# Shaping a minibinder for a SprT-like domain-containing protein

The starting design is a 75-residue minibinder that lays its N-terminal strand along a strand of its target, a SprT-like domain-containing protein, and rests a helix against nearby strands and loops.

Target sequence: MSGAEARRFAIRFDEHEVAGVAIPASSIEVVLYYTTGQMQEATRRSGIPAAIAREVGGAFTFRNRDPYRGHLGVMRLARDTDDLGSVVVHECVHAAVRAAKWIYGVAELRLNDARRSEREEIVAWLTGVYADGITRHLESKGEALR

Starting binder: MIEIVDDEDPAFRARARAAVAAHRRGDDAELARLSDELLDVVAAEIQVETGSDDPPTPEEVLDFLRRHLGVDDGR

The two are predicted to dock like this:
């Protein structure tokens, strides 16, 4: 067990459909570090520039273009934050955007026209699903989200 | 349609210990099978650590288990 990691878990979401869009099975790995500094150091080691890593309140990290077997990436959180629930939702937006790019096969999501309304809805749906799963697990283990 | 595997999960830890044991006895087929099952839980972190798009190898899985989960702590 790493001395910096308070909890580590993976959450897997079965394939399903939202408004006619097929959502492949996917997963998020989550690490809860004891301190913000430990989370920031892990973020730096994952390849994020040091100047950015030392400013983050949480992170969602990956190094592959396409998810391997639906593995979206690693969410890095800190137990000592005052607003853990808000950080989780924030990082879930990053995970949902990555999933949407994968689903639609695009490098960028443009959310400001009618064709992209569907894509915005997919991001919103996935954010909610990811955040619900992650926050429920953290709460079940006694972590304070507020 | 949500499945969660926590690092304290007894079944997950038993699977991890079995992978280490398979490696120690040279049972490559069992190691490969157990490693593949463990990848449902750990693949993203391994790929972040290696910076590789390639599937994690059984050796990379074993290294992860030792470093992050303390499974091979008899050293």
């Amino acid at each position: 067990m790493s001395g910096a990691e308070a909890r580590r878990f993976a959450i897997r979401f079965d394939e399903h459909e939202v408004a006619g869009v097929a959502i492949p099975a996917s997963s998020i790995e989550v690490v809860l570090y004891y301190t913000t500094g430990q989370m920031q150091e892990a973020t730096r080691r994952s390849g994020i520039p040091a100047a950015i890593a030392r400013e983050v309140g949480g992170a969602f990290t990956f190094r592959n273009r396409d998810p391997y077997r639906g593995h979206l990436g690693v969410m890095r959180l800190a137990r000592d934050t005052d607003d853990l629930g808000s950080v989780v939702v924030h990082e879930c937006v990053h995970a949902a955007v990555r999933a949407a790019k994968w689903i639609y096969g695009v490098a960028e999501l443009r959310l400001n026209d009618a064709r992209r309304s569907e894509r915005e809805e997919i991001v919103a749906w996935l954010t909610g699903v990811y955040a619900d799963g992650i926050t429920r697990h953290l709460e079940s283990k006694g972590e304070a989200l507020r | 349609m949500i499945e969660i595997v926590d690092d304290e999960d007894p079944a997950f830890r038993a699977r991890a210990r079995a992978a280490v044991a398979a490696h120690r006895r040279g049972d490559d087929a069992e190691l490969a099978r157990l490693s593949d099952e463990l990848l449902d839980v750990v693949a993203a972190e391994i790929q972040v650590e290696t910076g590789s798009d390639d599937p994690p190898t059984p050796e990379e899985v074993l290294d992860f288990l030792r470093r992050h989960l303390g499974v091979d702590d008899g050293r």

The binder's strand pairs with the target's backbone between Arg8 and Asp14. Its second helix runs past target Arg69, Glu29, Val74 and Phe62, the following loop covers target Tyr68, and its third helix reaches target Arg8.

All structures and outcomes here come from computation, and none reflects a measured affinity. Each trial makes swaps in the best binder so far, called the template, and is judged against it.

## The strand, the second helix and their flanking loops

Trial 1 is p.Met1Arg/p.Thr50Asp. Binder Met1 pairs with the backbone of target Asp14, while binder Thr50 only grazes target Arg63. The swaps are predicted to be harmless but bring no gain, so the template stays. The new Arg1 keeps the pairing, and Asp50 has no lasting partner. Probably neither side chain contributes much.

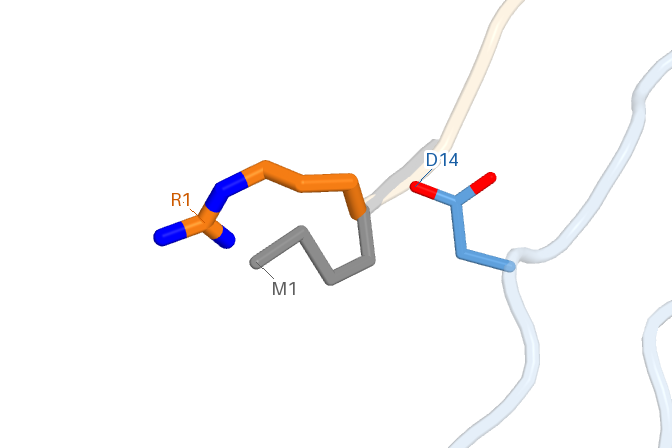
The p.Met1Arg swap, with the old side chain gray, the new one orange and target Asp14 blue. Only one of the repeated predictions is pictured each time, with dashes for its possible hydrogen bonds; only those that persist from model to model count as bonds in the text.

In trial 2, p.Glu8Trp/p.Gln47Val replaces a glutamate that brushes target Arg7 and a glutamine that hydrogen-bonds to target Asn64 and leans on Tyr68. The result is a much poorer predicted binder. The tryptophan finds no stable contact, while the valine meets target Arg63 and Tyr68 without the hydrogen bond. An exposed tryptophan or valine's low helix propensity could be responsible.

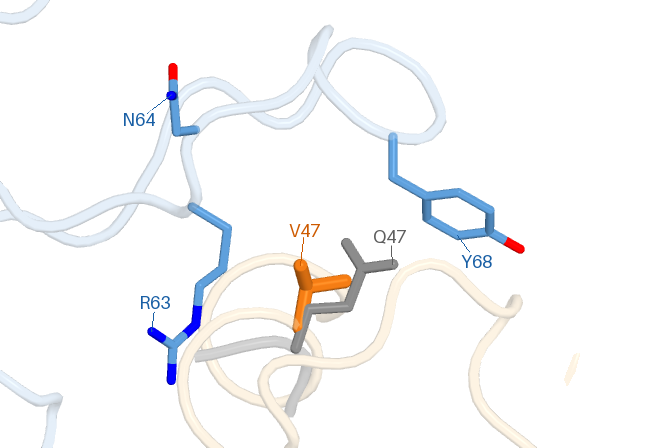
The p.Gln47Val swap beside target Arg63, Asn64 and Tyr68.

Trial 3, p.Asp40Tyr/p.Pro56Tyr, changes an aspartate salt-bridged to target Arg69 and a proline resting on target Tyr68. This is predicted to be very harmful. Binder Tyr40 lies against target Arg12 and His71, and binder Tyr56 still reaches target Tyr68, but the bridge and nearby hydrogen bonds disappear. Aromatic bulk may be a poor substitute for charge among these arginines.

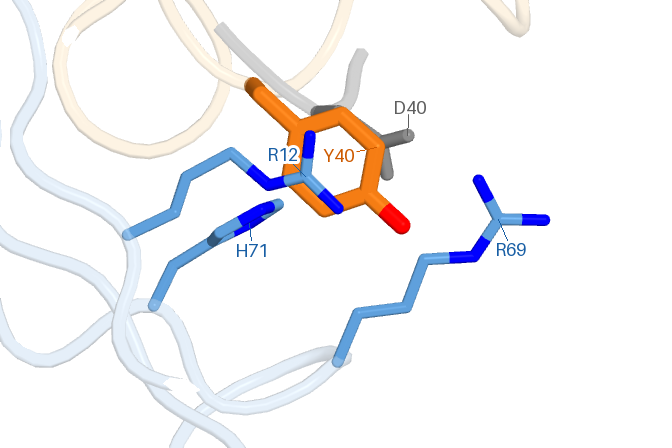
The p.Asp40Tyr swap among target Arg12, Arg69 and His71.

Trial 4 makes p.Glu45Ile/p.Val48Ile. Binder Glu45 forms salt bridges with target Arg8 and Arg76, and binder Val48 sits against target Ser46 and Phe62. The variant is a far poorer predicted binder. It cannot be placed reliably, so its contacts are unknown. Taking an acid away from the arginines is a plausible cause.

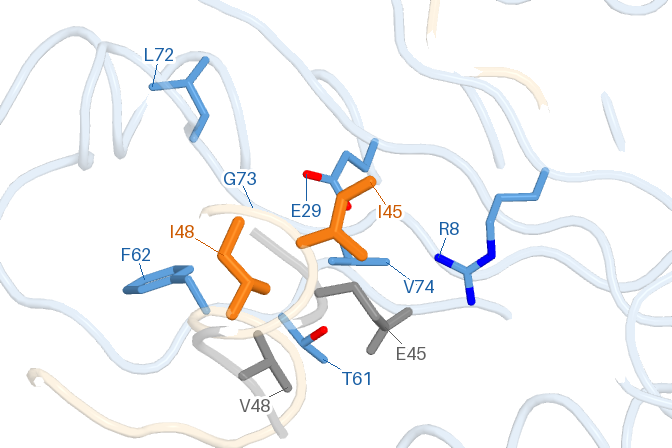
The p.Glu45Ile/p.Val48Ile variant overlaid on the template's pose, near target Arg8, Glu29, Phe62 and Val74.

Trial 5 is p.Asp7Pro/p.His68Asp. Binder Asp7 pairs with the backbone of target Arg8, and binder His68 hydrogen-bonds to target Ser2, Glu5 and Arg8. Together the swaps are predicted to be strongly harmful. Proline, which has no amide hydrogen, touches target Arg8 without pairing, and the new aspartate makes only backbone bonds, to target Met1 and Ser2. The lost bonds at either site could matter.

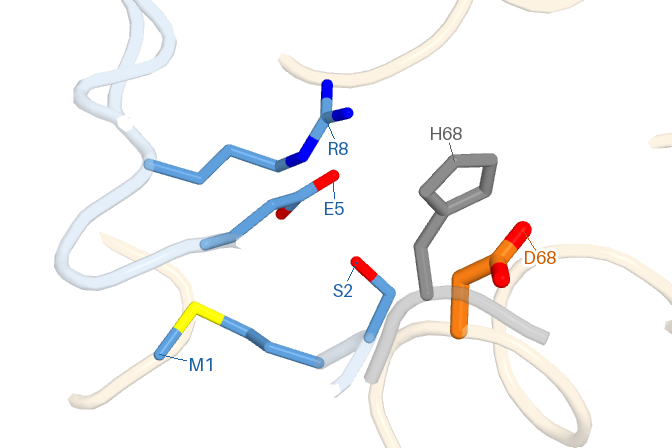
The p.His68Asp swap with target Met1, Ser2, Glu5 and Arg8.

Trial 6, p.Glu3His/p.Ile4Val, alters the strand where the glutamate pairs with target Arg12 and the isoleucine nestles against target Phe9, Ile11 and His137. A much poorer predicted binder results. The pose shifts, taking the histidine to the region of target Thr61 and the valine to target Phe62 and Asn64. The original side chains probably help hold the strand in place.

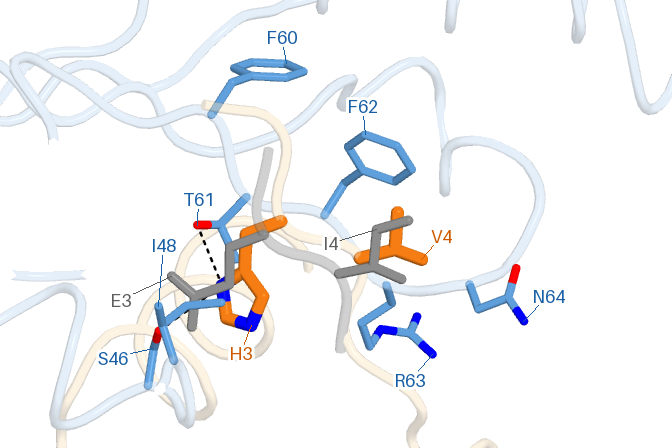
The p.Glu3His/p.Ile4Val swaps near target Ser46, Thr61, Phe62 and Asn64, with the template overlaid on the variant's pose.

In trial 7, p.Val48Ser/p.Asp53Glu replaces the valine beside target Ser46 and Phe62 and a loop aspartate touching target Asn64. The pair is predicted to be highly harmful. The serine only skims target Arg45 and Ser46, while the glutamate bridges to target Arg65. Lost hydrophobic contact at binder position 48 may outweigh that new salt bridge.

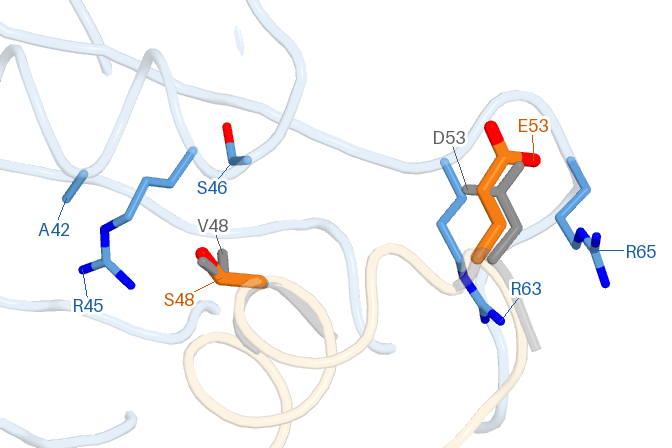
The p.Val48Ser/p.Asp53Glu swaps near target Arg45, Ser46, Arg63 and Arg65, with the template overlaid on the variant's pose.

## The helices around target Arg8 and Phe62

Trial 8 makes p.Glu45Val/p.His68Asn, changing the acid that bridges target Arg8 and Arg76 and the histidine bonded to target Ser2, Glu5 and Arg8. This is a far poorer predicted binder, with no trustworthy placement. As in trial 4, a hydrophobic residue at binder position 45 may leave the arginines uncompensated, though the histidine swap could contribute.

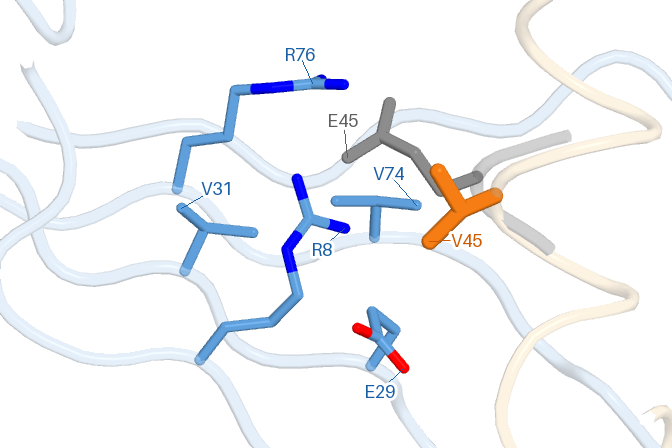
The p.Glu45Val swap with target Arg8, Glu29, Val31, Val74 and Arg76.

Trial 9 is p.Phe64Ile/p.Leu69Met, in the third helix. The phenylalanine lies against target Arg8, and the leucine just reaches target Met1 and Arg8. These swaps are predicted to be very harmful. The methionine now contacts target Arg8, but the isoleucine has no lasting partner, and the second helix loses bonds to target Arg69 and His71. An aromatic ring may suit arginine's flat guanidinium group better than a branched chain does.

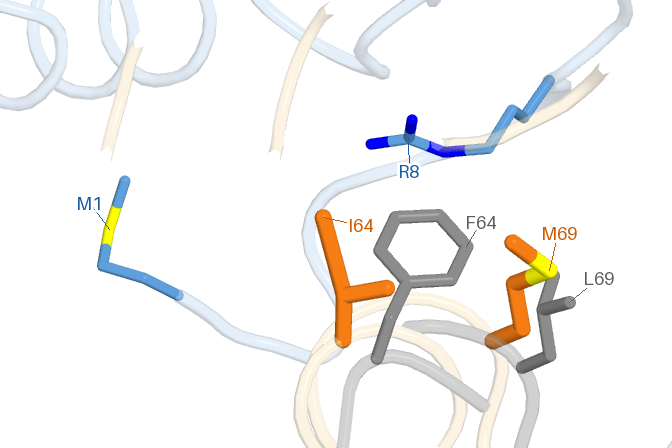
The p.Phe64Ile/p.Leu69Met swaps beside target Met1 and Arg8.

Trial 10, p.Val42Ile/p.Val48Ile, changes a valine that grazes target Glu29 and the one beside target Ser46 and Phe62. The variant is a better predicted binder and becomes the template. Binder Ile42 remains peripheral, while binder Ile48 touches target Ser46, Thr61, Phe62 and Val74. Fuller occupation of that patch is the likely gain, although neither swap is tested alone. In hindsight, the trouble in trial 4 probably lies with p.Glu45Ile.

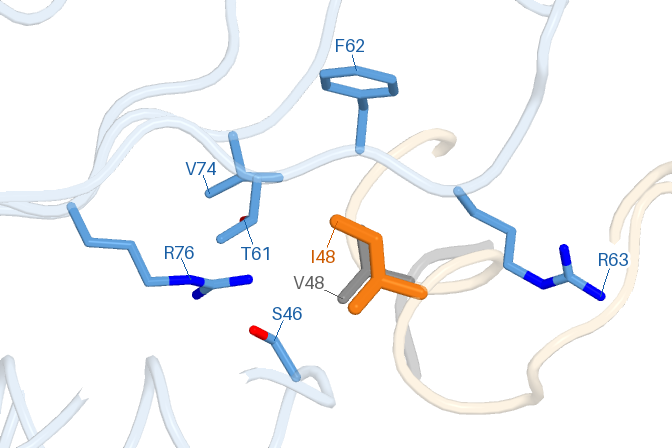
The p.Val48Ile swap among target Ser46, Thr61, Phe62 and Val74.

In trial 11, p.Pro55Phe/p.Phe64Glu replaces a proline on target Tyr68 and the ring on target Arg8. The combination is predicted to be strongly harmful. The new phenylalanine keeps the tyrosine contact, but the glutamate engages nothing consistently. Opposite charge apparently cannot replace the ring beside this arginine, and losing proline may also loosen the loop.

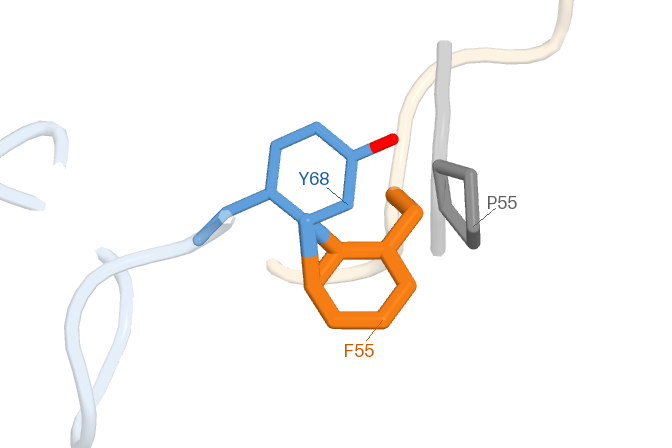
The p.Pro55Phe swap next to target Tyr68.

Trial 12 makes p.Val5Ala/p.Phe64Tyr. The valine pairs with the backbone of target Ala10, and the phenylalanine meets target Arg8. The outcome is a much poorer predicted binder. Alanine keeps the pairing and tyrosine hydrogen-bonds to target Arg8 and Glu29, but the pose shifts and binder Ala43 loses its bond to target Glu29. The added hydroxyl may compete with existing bonds, or the smaller alanine may support the strand less well.

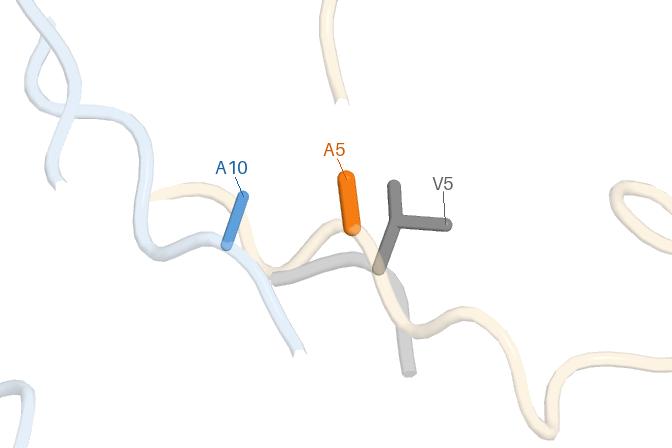
The p.Val5Ala swap opposite target Ala10.

## The strand and its neighboring helices

Trial 13 is p.Asp7His/p.Gln47Phe. The aspartate pairs with target Arg8, and the glutamine contacts target Asn64 and Tyr68. The swaps are predicted to be harmless, without benefit, and are not kept. Histidine preserves the backbone pairing, and phenylalanine stays on target Tyr68. The hydrogen bond to target Asn64 therefore looks dispensable, though new salt bridges to target Arg7 and Arg12 may offset its loss.

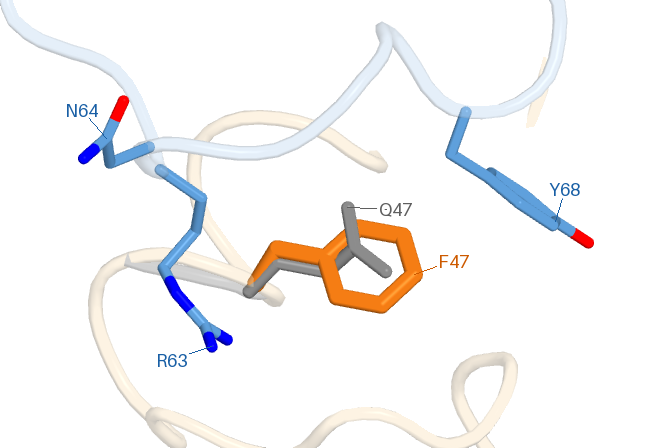
The p.Gln47Phe swap with target Arg63, Asn64 and Tyr68.

Trial 14, p.Ile2Gln/p.Ile42Val, replaces an isoleucine lying on target Ile11 and Phe13 and restores the valine near target Glu29. This gives a far poorer predicted binder. The glutamine makes only glancing contacts, and the valine stays peripheral. A polar side chain probably suits the hydrophobic strand surface badly, but an indirect role for binder Ile42 remains possible.

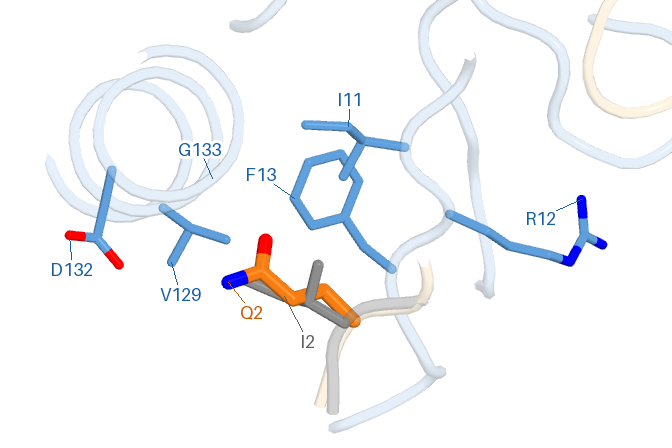
The p.Ile2Gln swap near target Ile11, Arg12, Phe13 and Gly133.

In trial 15, p.Ile4Trp/p.Ala44Arg changes the isoleucine against target Phe9, Ile11 and His137 and an alanine close to target Glu29 and Gly73. The pair is predicted to be highly harmful. No dependable arrangement of the complex emerges. Both replacements are much larger, so crowding at either site is a reasonable guess.

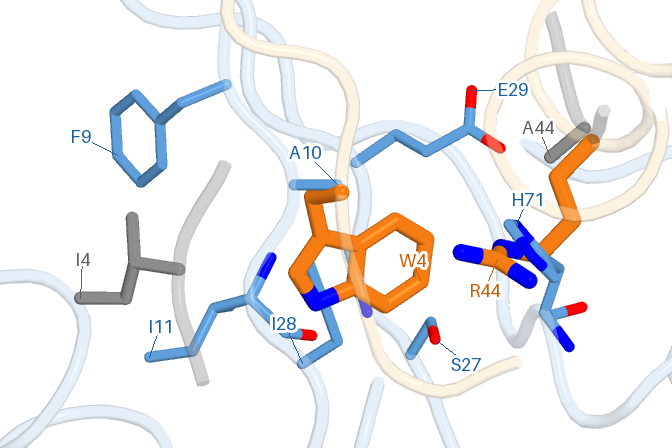
The p.Ile4Trp/p.Ala44Arg variant overlaid on the template's pose, near target Phe9, Ile11, Glu29 and His71.

Trial 16 makes p.Val41Ile/p.His68Asn. The valine touches target Ala10, and the histidine hydrogen-bonds to target Glu5 and Arg8. The variant is a much poorer predicted binder, and its position on the target is uncertain. It shares p.His68Asn with trial 8, which casts suspicion on the shorter asparagine without clearing the bulkier isoleucine.

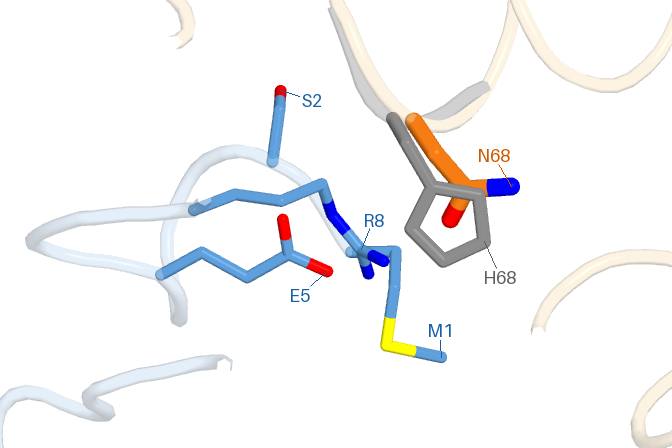
The p.His68Asn swap overlaid on the template's pose, with target Met1, Ser2, Glu5 and Arg8.

Trial 17 is p.Asp7Ser/p.Glu45Asp. Binder Asp7 pairs with target Arg8, and binder Glu45 bridges target Arg8 and Arg76. The swaps are predicted to be helpful, and both enter the template. Serine keeps the pairing and adds a hydrogen bond to the backbone of target Arg8. The shorter acid retains its bridges, while binder Asp40 gains one to target Arg12. A closer fit around target Arg8 may explain the gain, but neither swap can take sole credit.

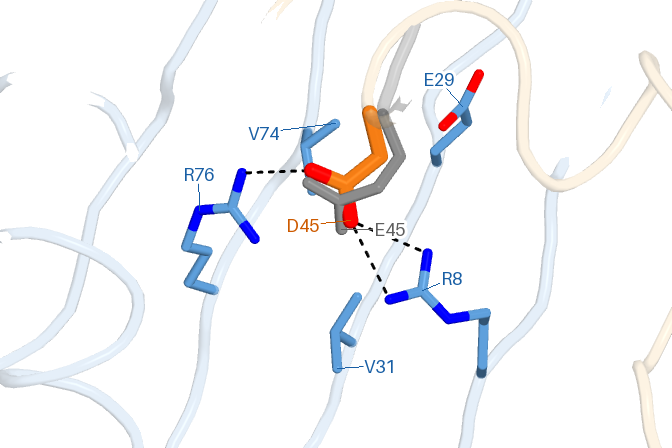
The p.Glu45Asp swap among target Arg8, Glu29, Val31, Val74 and Arg76.

Trial 18, p.Asp36Tyr/p.Phe64Leu, replaces an aspartate bridged to target Arg69 and the ring on target Arg8. A far poorer predicted binder results. Tyrosine contacts target Arg12 and Arg69 and bonds to the latter's backbone, but the salt bridges to that residue vanish. Leucine makes no consistent contact. Lost charge pairing and the missing ring could both contribute.

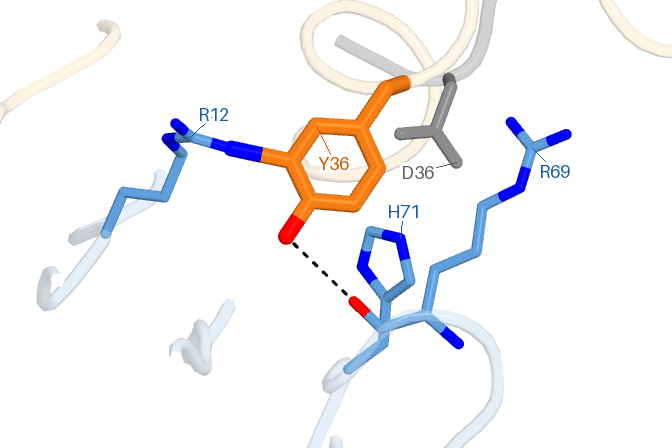
The p.Asp36Tyr swap near target Arg12, Arg69 and His71, with the template overlaid on the variant's pose.

In trial 19, p.Asp6His/p.Phe64Tyr changes an aspartate that touches target Phe9 and hydrogen-bonds to target His137, along with the ring on target Arg8. This is predicted to be very harmful. The complex is too uncertain for contacts to explain why. Tyrosine is suspect because it also appears in trial 12, but the aspartate may matter too.

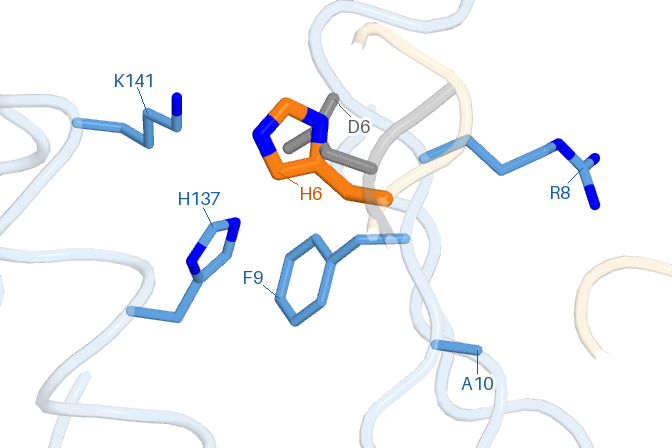
The p.Asp6His swap overlaid on the template's pose, near target Phe9, His137 and Lys141.

## The whole interface

The best predicted binder is the template from trial 17, which differs from the start by p.Asp7Ser/p.Val42Ile/p.Glu45Asp/p.Val48Ile.

Final binder: MIEIVDSEDPAFRARARAAVAAHRRGDDAELARLSDELLDVIAADIQIETGSDDPPTPEEVLDFLRRHLGVDDGR

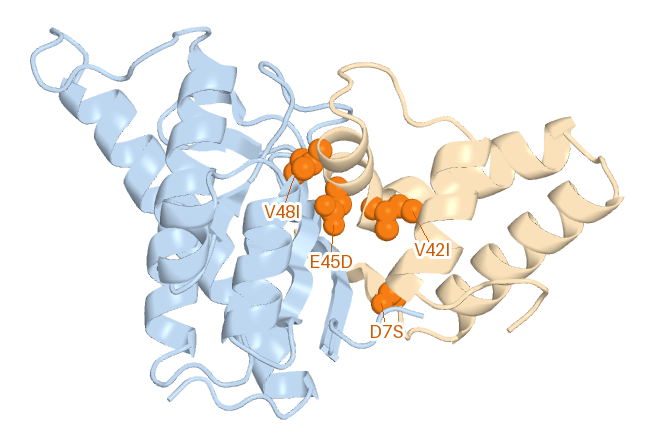
The final complex, with the target pale blue, the binder pale orange and side chains that differ from the start as orange spheres.

Because the swaps come in pairs, preferences at single positions are inferences. The predictions favor a binder strand that stays paired with the target's, with hydrophobic Ile2 and Ile4 facing target Phe13 and His137, and binder Asp6 bonded to that histidine. Binder position 7 appears to need a residue that preserves backbone pairing, as serine does and proline does not.

Along the binder's second helix, they favor acids at positions 36 and 40 for target Arg69, and an acid at 45, aspartate in the best design, for target Arg8 and Arg76. Binder Val41 and Ala44 seem best left compact, while position 48 suits a hydrophobic isoleucine reaching target Phe62 and Val74. In the third helix, they favor binder Phe64 against target Arg8 and binder His68 beside target Glu5.

Binder positions 1 and 50 appear tolerant, and 47 accepts phenylalanine. The predictions argue against trading the helix's acids for uncharged bulk, putting polar residues at binder positions 2 or 48, crowding positions 4 and 44, or replacing binder Phe64, even with tyrosine.